# Mutating a nanobody against an Apilactobacillus ribosomal protein acetylating enzyme

The target is a ribosomal protein acetylating enzyme from Apilactobacillus.

Target sequence: MFEVPEFEVNNQKVKLEATSENHAKDLYEAIDNDRQNMRKWLPWVDDMQSVEDEQDFIQYATVEMEKQKLLMLTIMVNNQPAGLIDLHSISNVSKHASVGYWLSSKFQGHGITTKALENITKIGFDVLELHKIIVLAAVDNSKSKAVPERLGFKHEATLSQHILVRDKFMDVDLYSKIK

Starting nanobody sequence: QVQLQESGGGLVMTGGSLRLSCAVSGRTSDLYAVAWFRQAPGKEREFVSGMRWLGVNTYSADSVKDRFTISRDKTKNTVYLQMNSLKPEDTAVYYCAANGDWYYGSLFRPPSYDYWGQGTQVTVSS

Backbone model:
Amino acid sequence: MFEVPEFEVNNQKVKLEATSENHAKDLYEAIDNDRQNMRKWLPWVDDMQSVEDEQDFIQYATVEMEKQKLLMLTIMVNNQPAGLIDLHSISNVSKHASVGYWLSSKFQGHGITTKALENITKIGFDVLELHKIIVLAAVDNSKSKAVPERLGFKHEATLSQHILVRDKFMDVDLYSKIK
Amino acid sequence: QVQLQESGGGLVMTGGSLRLSCAVSGRTSDLYAVAWFRQAPGKEREFVSGMRWLGVNTYSADSVKDRFTISRDKTKNTVYLQMNSLKPEDTAVYYCAANGDWYYGSLFRPPSYDYWGQGTQVTVSS
Repeated sequence: MFEVPEFEVNNQKVKLEATSENHAKDLYEAIDNDRQNMRKWLPWVDDMQSVEDEQDFIQYATVEMEKQKLLMLTIMVNNQPAGLIDLHSISNVSKHASVGYWLSSKFQGHGITTKALENITKIGFDVLELHKIIVLAAVDNSKSKAVPERLGFKHEATLSQHILVRDKFMDVDLYSKIK
Repeated sequence: QVQLQESGGGLVMTGGSLRLSCAVSGRTSDLYAVAWFRQAPGKEREFVSGMRWLGVNTYSADSVKDRFTISRDKTKNTVYLQMNSLKPEDTAVYYCAANGDWYYGSLFRPPSYDYWGQGTQVTVSS
């Protein structure tokens, strides 16, 4: 595991640290507080019904990180878990991965997620030796799309009916950065 | 990839017990979740009980939560459904299912599951 340098955004200390079981309570509470908005875009949100569910997920994530199939970082704001950013679907053969992220609504609107994406992208290129990093976001998820756009990711495509969220297949926009 | 085979179904009397088994083979290191679903004649396939492959927390539909228990034997890669206090309403084909996609999937919904067994019939008679 490695640490990303600490940075400040609007007088808040932010850092990215490897997700661990002691983050579970605060991460669960953030999900539960924002559940109705998050579940619009993230199918897994409804599976998170207790702190124990988050603990079970973190145990799975830990194993996947040991296999280099996942990098999962907790977005810490003032030393409190406030969100996640991850590189998932890592292909070590083809050197690409997808990014997922969410941040507690308490801390949105201040550029934290954008700086988190910048940092995990640098880790992906410099430490994990990836070649290409991808962000997928539903076409109507304007907040999520703005993050890679601010960092100059290229919009490569709109993928028709690419994700299933509840009973609806959604179109997604594909953004990428190549090393 | 991953293959699932159920066994242990059969005819049982109301109030009885039955234990279903699901042998899981192939690339089990790629699995995120495993679950039991059931489908009665003329009805949609519905969630019964599930768990994350590496987890300890289990989930059961409200209609069975006090009576059915999912478990896993890590040494045999076998998943079980212990069914107690069976009712005629539990009559259905029971399916074991598994998936490897945590990010786009959900534990409770059939479309999230990529791998399915052939099913085993459970019939509860009065």

The site combines acidic and aromatic helix residues of the target (D47, D53, D56, F57, Y60) with strand residues (M72, D86, H88, I163) and nearby loops. Numbering is sequential along each chain and follows no antibody scheme. All structures and changes in binding described here are computed, not measured in the laboratory. Each step mutates the running best, initially the starting nanobody.

## Step 1: A33R+G105S

Binder A33 in CDR1 has no stable target contact, and G105 in CDR3 only grazes target P43, W44 and D47. The modelled interface deteriorates sharply. The variant cannot be placed reliably, so no contacts explain the result, and neither mutation can be singled out.

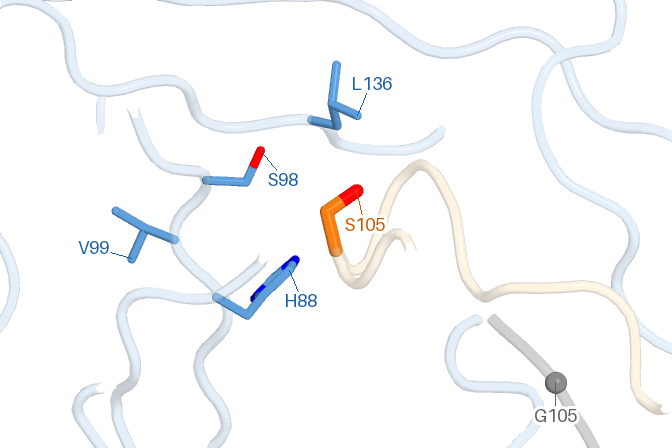
G105S is laid onto the earlier pose near target H88, S98, V99 and L136, with the old residue gray, the new one orange and the target's residues blue. Only one of the repeated predictions is pictured each time, with dashes for its possible hydrogen bonds; the description keeps to bonds found in a majority of the models.

## Step 2: Y104F+F108L

In CDR3, Y104 rests on target I163 and F108 on target D47. The modelled interface is essentially unchanged, and the starting design is kept. Binder F104 still meets target I163, while L108 only brushes target D47. The hydroxyl at 104 and the ring at 108 therefore seem dispensable here.

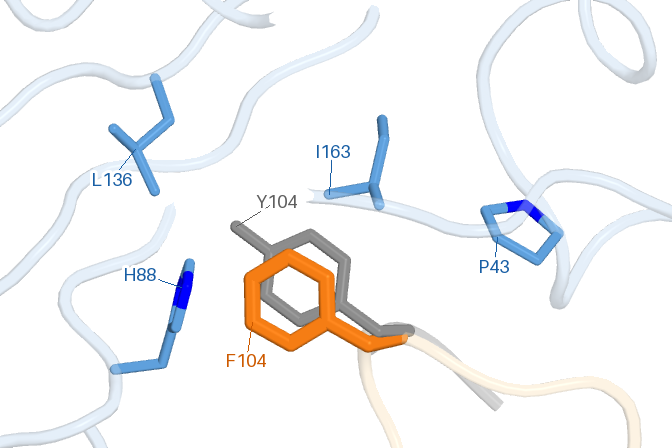
Y104F is shown with target P43, H88, L136 and I163.

## Step 3: Y32F+W102G

Y32 in CDR1 lies against target F57 and Y60, while W102 in CDR3 contacts both as well as target M72, D86 and H88. With these mutations the modelled interface deteriorates. Binder F32 retains only target Y60, and G102 offers just a backbone hydrogen bond to that residue. Losing the broad indole surface is the likely cost, although Y32F may contribute.

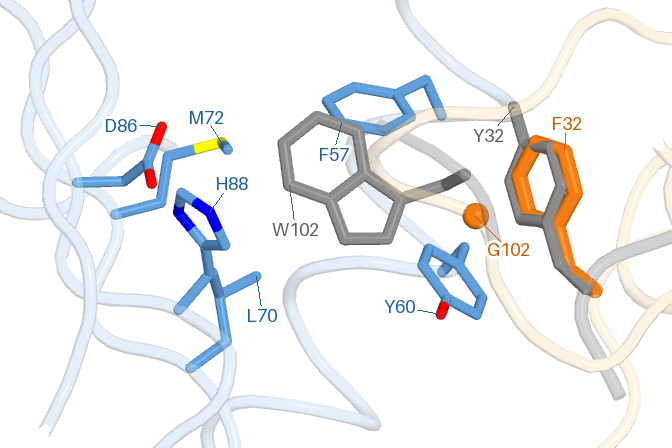
W102G and Y32F appear among target F57, Y60, M72, D86 and H88.

## Step 4: R52K+Y103Q

R52 in CDR2 forms a salt bridge with target D53 and leans on target D56; Y103 in CDR3 sits against target H88 and G100. The modelled interface holds about level, and neither mutation is kept. Binder K52 hydrogen-bonds to the backbone of target D53 and contacts target D56 and F57, while Q103 hydrogen-bonds to target H88. These new interactions may offset those lost.

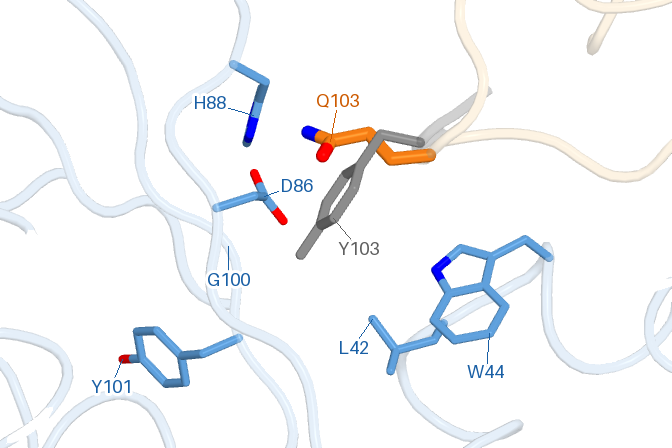
Y103Q is drawn with target L42, D86, H88 and G100.

## Step 5: V56T+G105S+R109Y

The backbone of V56 in CDR2 hydrogen-bonds to target D56. In CDR3, G105 skims target P43, W44 and D47, while R109 contacts target R166, bonds to its backbone and pairs with target D167. The modelled interface improves, making this variant the running best.

Binder T56 keeps the backbone bond, S105 gains a backbone-to-backbone hydrogen bond with target W44, and Y109 hydrogen-bonds to target D46 while lying on target R166. Serine may steady a loop that glycine leaves flexible, and tyrosine removes a positive charge beside the target's arginine, but their separate effects are unknown.

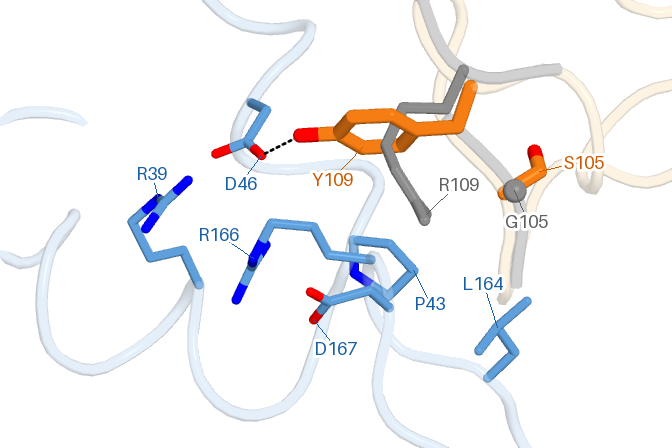
R109Y and G105S are shown near target P43, D46, R166 and D167.

## Step 6: N57S+W102Y

N57 in CDR2 hydrogen-bonds to target D53 and, through its backbone, to target D56. Binder W102 now touches target W44, F57, Y60, M72 and D86. Here the modelled interface deteriorates. Binder S57 shifts its side-chain bond to target D56, and Y102 reaches only target F57 and Y60. A single ring probably fills this pocket less well than an indole, though the serine may share responsibility.

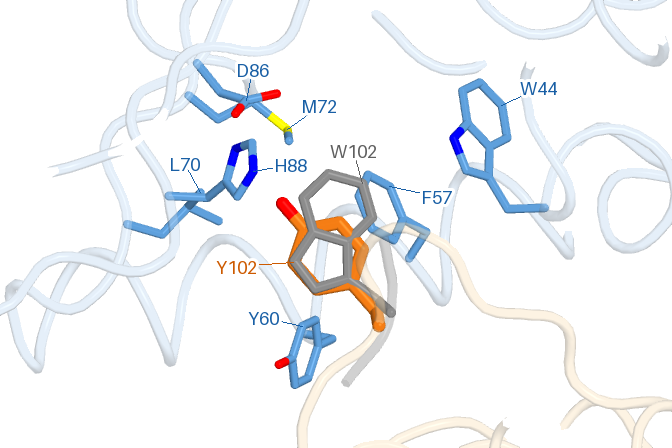
W102Y appears with target W44, F57, Y60, M72 and D86.

## Step 7: L54A+W102I

L54 in CDR2 contacts target V63, and binder W102 spans the pocket between the target's helices and strands. A large deterioration of the modelled interface follows. Binder A54 scarcely reaches target Q59, I102 keeps only target F57 and Y60, and S105 loses its bond to target W44. Both mutations remove nonpolar surface, a plausible cause.

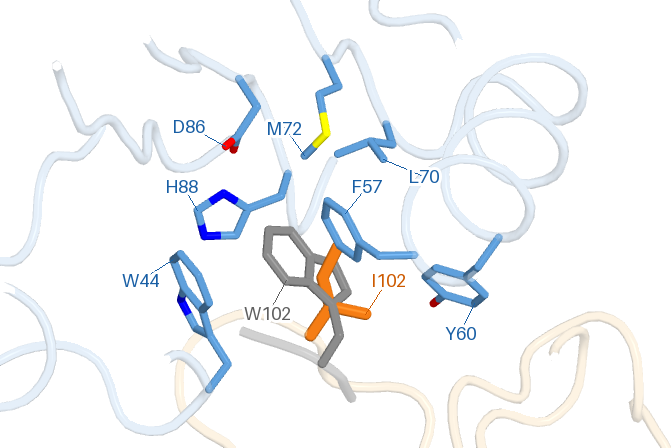
W102I is drawn among target W44, F57, Y60, M72 and D86.

## Step 8: L54P+Y103R+F108W

In the running best, L54 meets target V63, Y103 meets target L42, H88 and G100, and F108 meets target D46. The modelled interface deteriorates markedly. Binder P54 contacts target Y60, R103 forms a salt bridge with target D86 and bonds to target H88, and W108 bonds to target D47. These polar gains apparently cannot repay the lost packing, and proline may distort CDR2, where T56 loses its backbone bond.

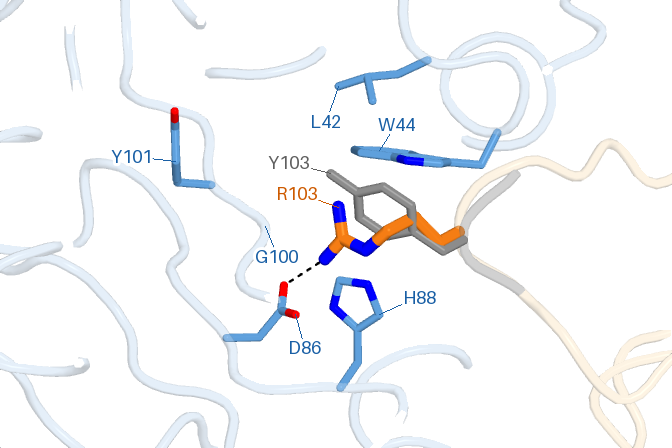
Y103R is shown with target L42, D86, H88 and G100.

## Step 9: N57F+Y103K+S106T

Binder N57 bonds to target D53 and D56, and Y103 lies against target L42, H88 and G100. S106 in CDR3 touches target P43 and hydrogen-bonds to target D47. Together the mutations make the modelled interface deteriorate steeply. The new phenylalanine rests on target D53 without bonding to it, the lysine keeps only target H88, and the threonine keeps its bond but loses target P43. Covering a carboxylate with a nonpolar ring is probably part of the cost.

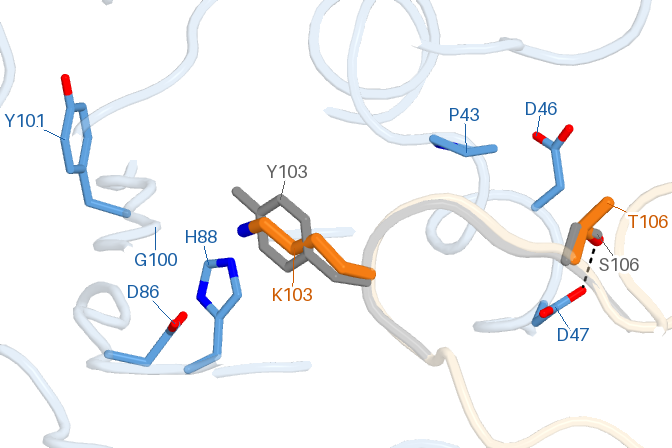
Y103K and S106T appear near target P43, D47, D86 and H88.

## Step 10: L54F+Y103A

Binder L54 sits on target V63, and Y103 occupies the space by target L42, H88 and G100. The modelled interface deteriorates. Binder F54 contacts target Y60 instead, and A103 hardly reaches target W44 and H88. Alanine plausibly offers neither tyrosine's packing nor glutamine's hydrogen bond, although the CDR2 change may also matter.

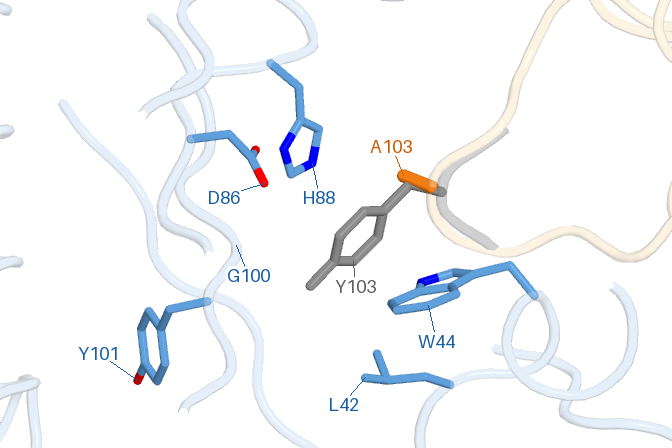
Y103A is drawn with target L42, W44, H88 and G100.

## Step 11: L31Y+Y104M

L31 in CDR1 lightly touches target Y60, while binder Y104 rests on target I163. The result is a severe deterioration of the modelled interface. Binder Y31 settles against target Y60 and V63, but its neighbours S29 and D30 lose their links to target K67 and K69. Binder M104 leaves target I163, which phenylalanine retained in step 2. A shifted CDR1, the missing ring, or both could be responsible.

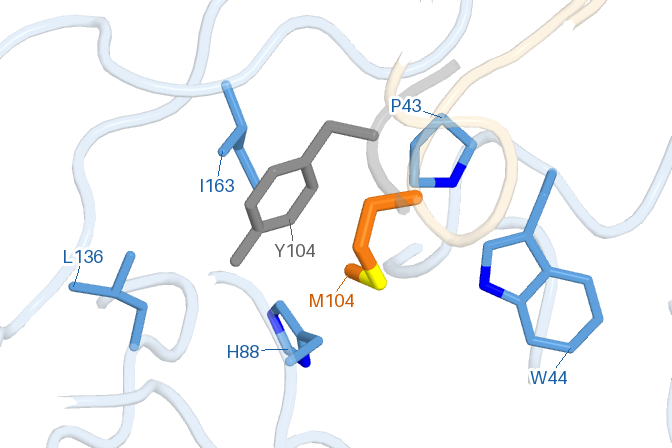
Y104M is shown with target P43, W44, L136 and I163.

## Step 12: R52K+S106R

Binder R52 pairs with target D53 and touches target D56, while S106 engages target P43 and D47. The modelled interface deteriorates greatly. Binder K52 bonds only to the backbone of target D53, and R106 makes merely glancing contacts despite nearby acids. Because R52K was tolerated in step 4, the bulky arginine at 106 is the likelier cause, though the backgrounds differ.

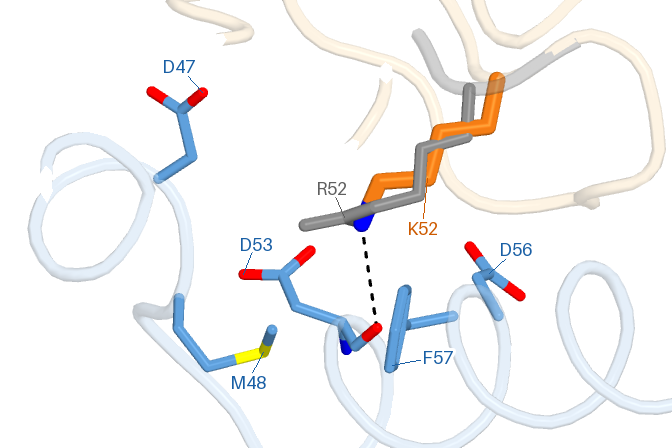
R52K appears beside target D47, D53, D56 and F57.

## Step 13: Y59H+Y103V+Y104R

Y59 in CDR2 contacts target Q49 and hydrogen-bonds to target D53 and the backbone of target D47. Binder Y103 and Y104 together cover target L42, H88, G100 and I163. With these tyrosines replaced, the modelled interface deteriorates drastically. No dependable arrangement of the complex emerges, so lost aromatic packing is only a conjecture.

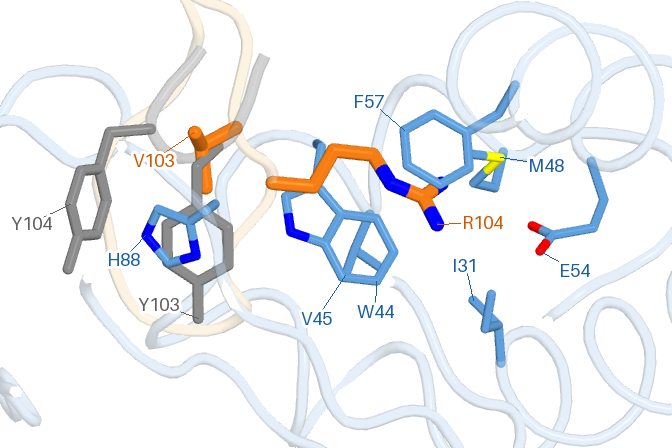
Y104R and Y103V are laid onto the earlier pose near target W44, V45, M48, F57 and H88.

## Step 14: Y32W+L54W+L107M

Binder Y32 contacts target F57 and Y60, and L54 contacts target V63. L107 in CDR3 lies on target D47 and bonds to it through the backbone. The modelled interface deteriorates substantially. Binder W32 keeps the same partners, W54 switches to target Y60, and M107 retains only the backbone bond. The tryptophans may crowd target Y60, but these modest contact changes do not fully explain so large a decline.

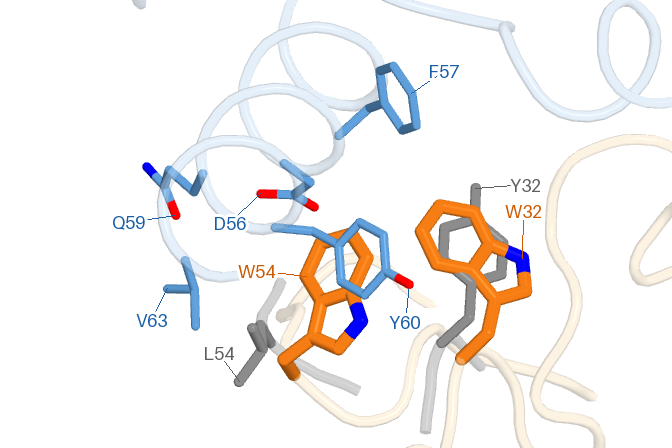
Y32W and L54W are shown with target F57, Q59, Y60 and V63.

## Step 15: Y32E+N57S+S106N

Binder Y32 faces target F57 and Y60, N57 bonds to target D53 and D56, and S106 meets target P43 and D47. The modelled interface deteriorates heavily. The variant's placement is too uncertain to yield contacts, although glutamate would be expected to suit an aromatic patch bordered by acids poorly.

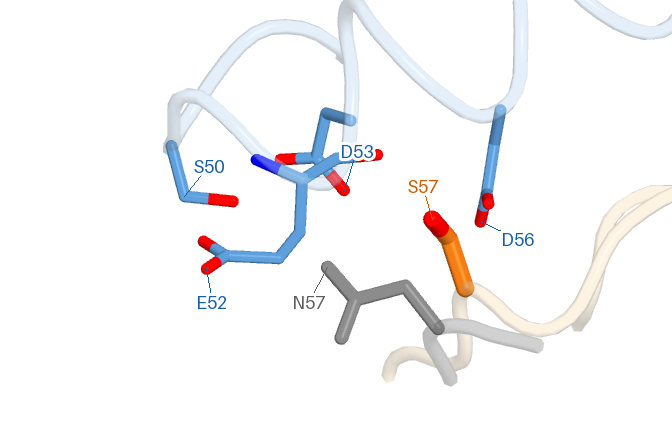
N57S is laid onto the earlier pose beside target S50, E52, D53 and D56.

## Step 16: T28S+A33R

Neither T28 nor A33, both in CDR1, makes lasting contact with the target. The modelled interface improves, and both mutations are carried forward. Binder S28 still has no steady partner, whereas R33 forms a salt bridge with target D47, as binder R52 now also does. Charge pairing is the likely benefit, although A33R is not tested alone.

A33R and G105S fared very badly together in step 1, in a variant lacking only T28S, V56T and R109Y. Their predicted effect thus appears to depend on the surrounding sequence.

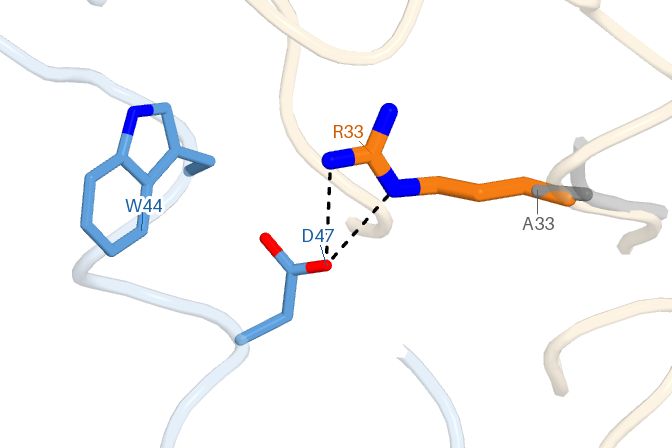
A33R is drawn with target W44 and D47.

## T28S+A33R+V56T+G105S+R109Y

The overall best design combines the mutations of steps 5 and 16. Its modelled interface is greatly improved over the start and is predicted with confidence.

Final nanobody sequence: QVQLQESGGGLVMTGGSLRLSCAVSGRSSDLYRVAWFRQAPGKEREFVSGMRWLGTNTYSADSVKDRFTISRDKTKNTVYLQMNSLKPEDTAVYYCAANGDWYYSSLFYPPSYDYWGQGTQVTVSS

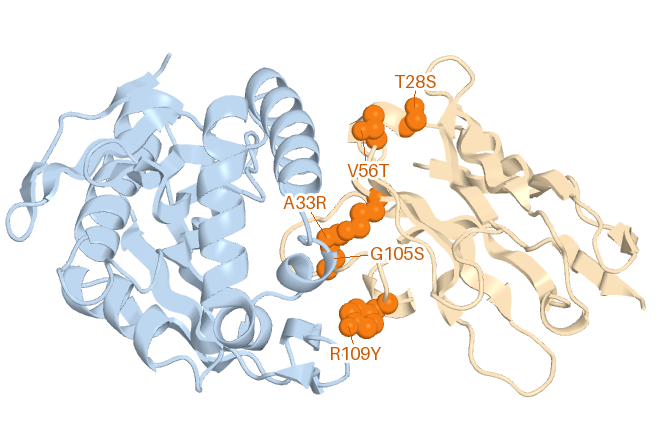
The whole final complex is shown with the target pale blue, the binder pale orange and the side chains that differ from the start as orange spheres.

## What the target asks of a binder

The predictions favor an aromatic core: binder W102 reaching from target F57 and Y60 to the strands, Y32 beside it, Y103 on target H88 and a ring at 104 against target I163. Phenylalanine at 104 and glutamine at 103 appear tolerated.

Around this core, they favor partners for the target's acids: binder R33 and R52 for target D47, binder R52, N57 and Y59 for target D53, and binder Y109 for target D46. Small serines suit binder positions 105 and 106, and leucine at 54 preserves the contact with target V63 that every replacement loses. At the edge, binder S29 and D30 engage target K67 and K69.

The predictions disfavor shrinking binder W102, placing positive or small nonpolar residues at 103, removing the ring at 104, enlarging S106, and replacing Y32, L54 or N57. Because every step combines mutations, each of these preferences remains an inference.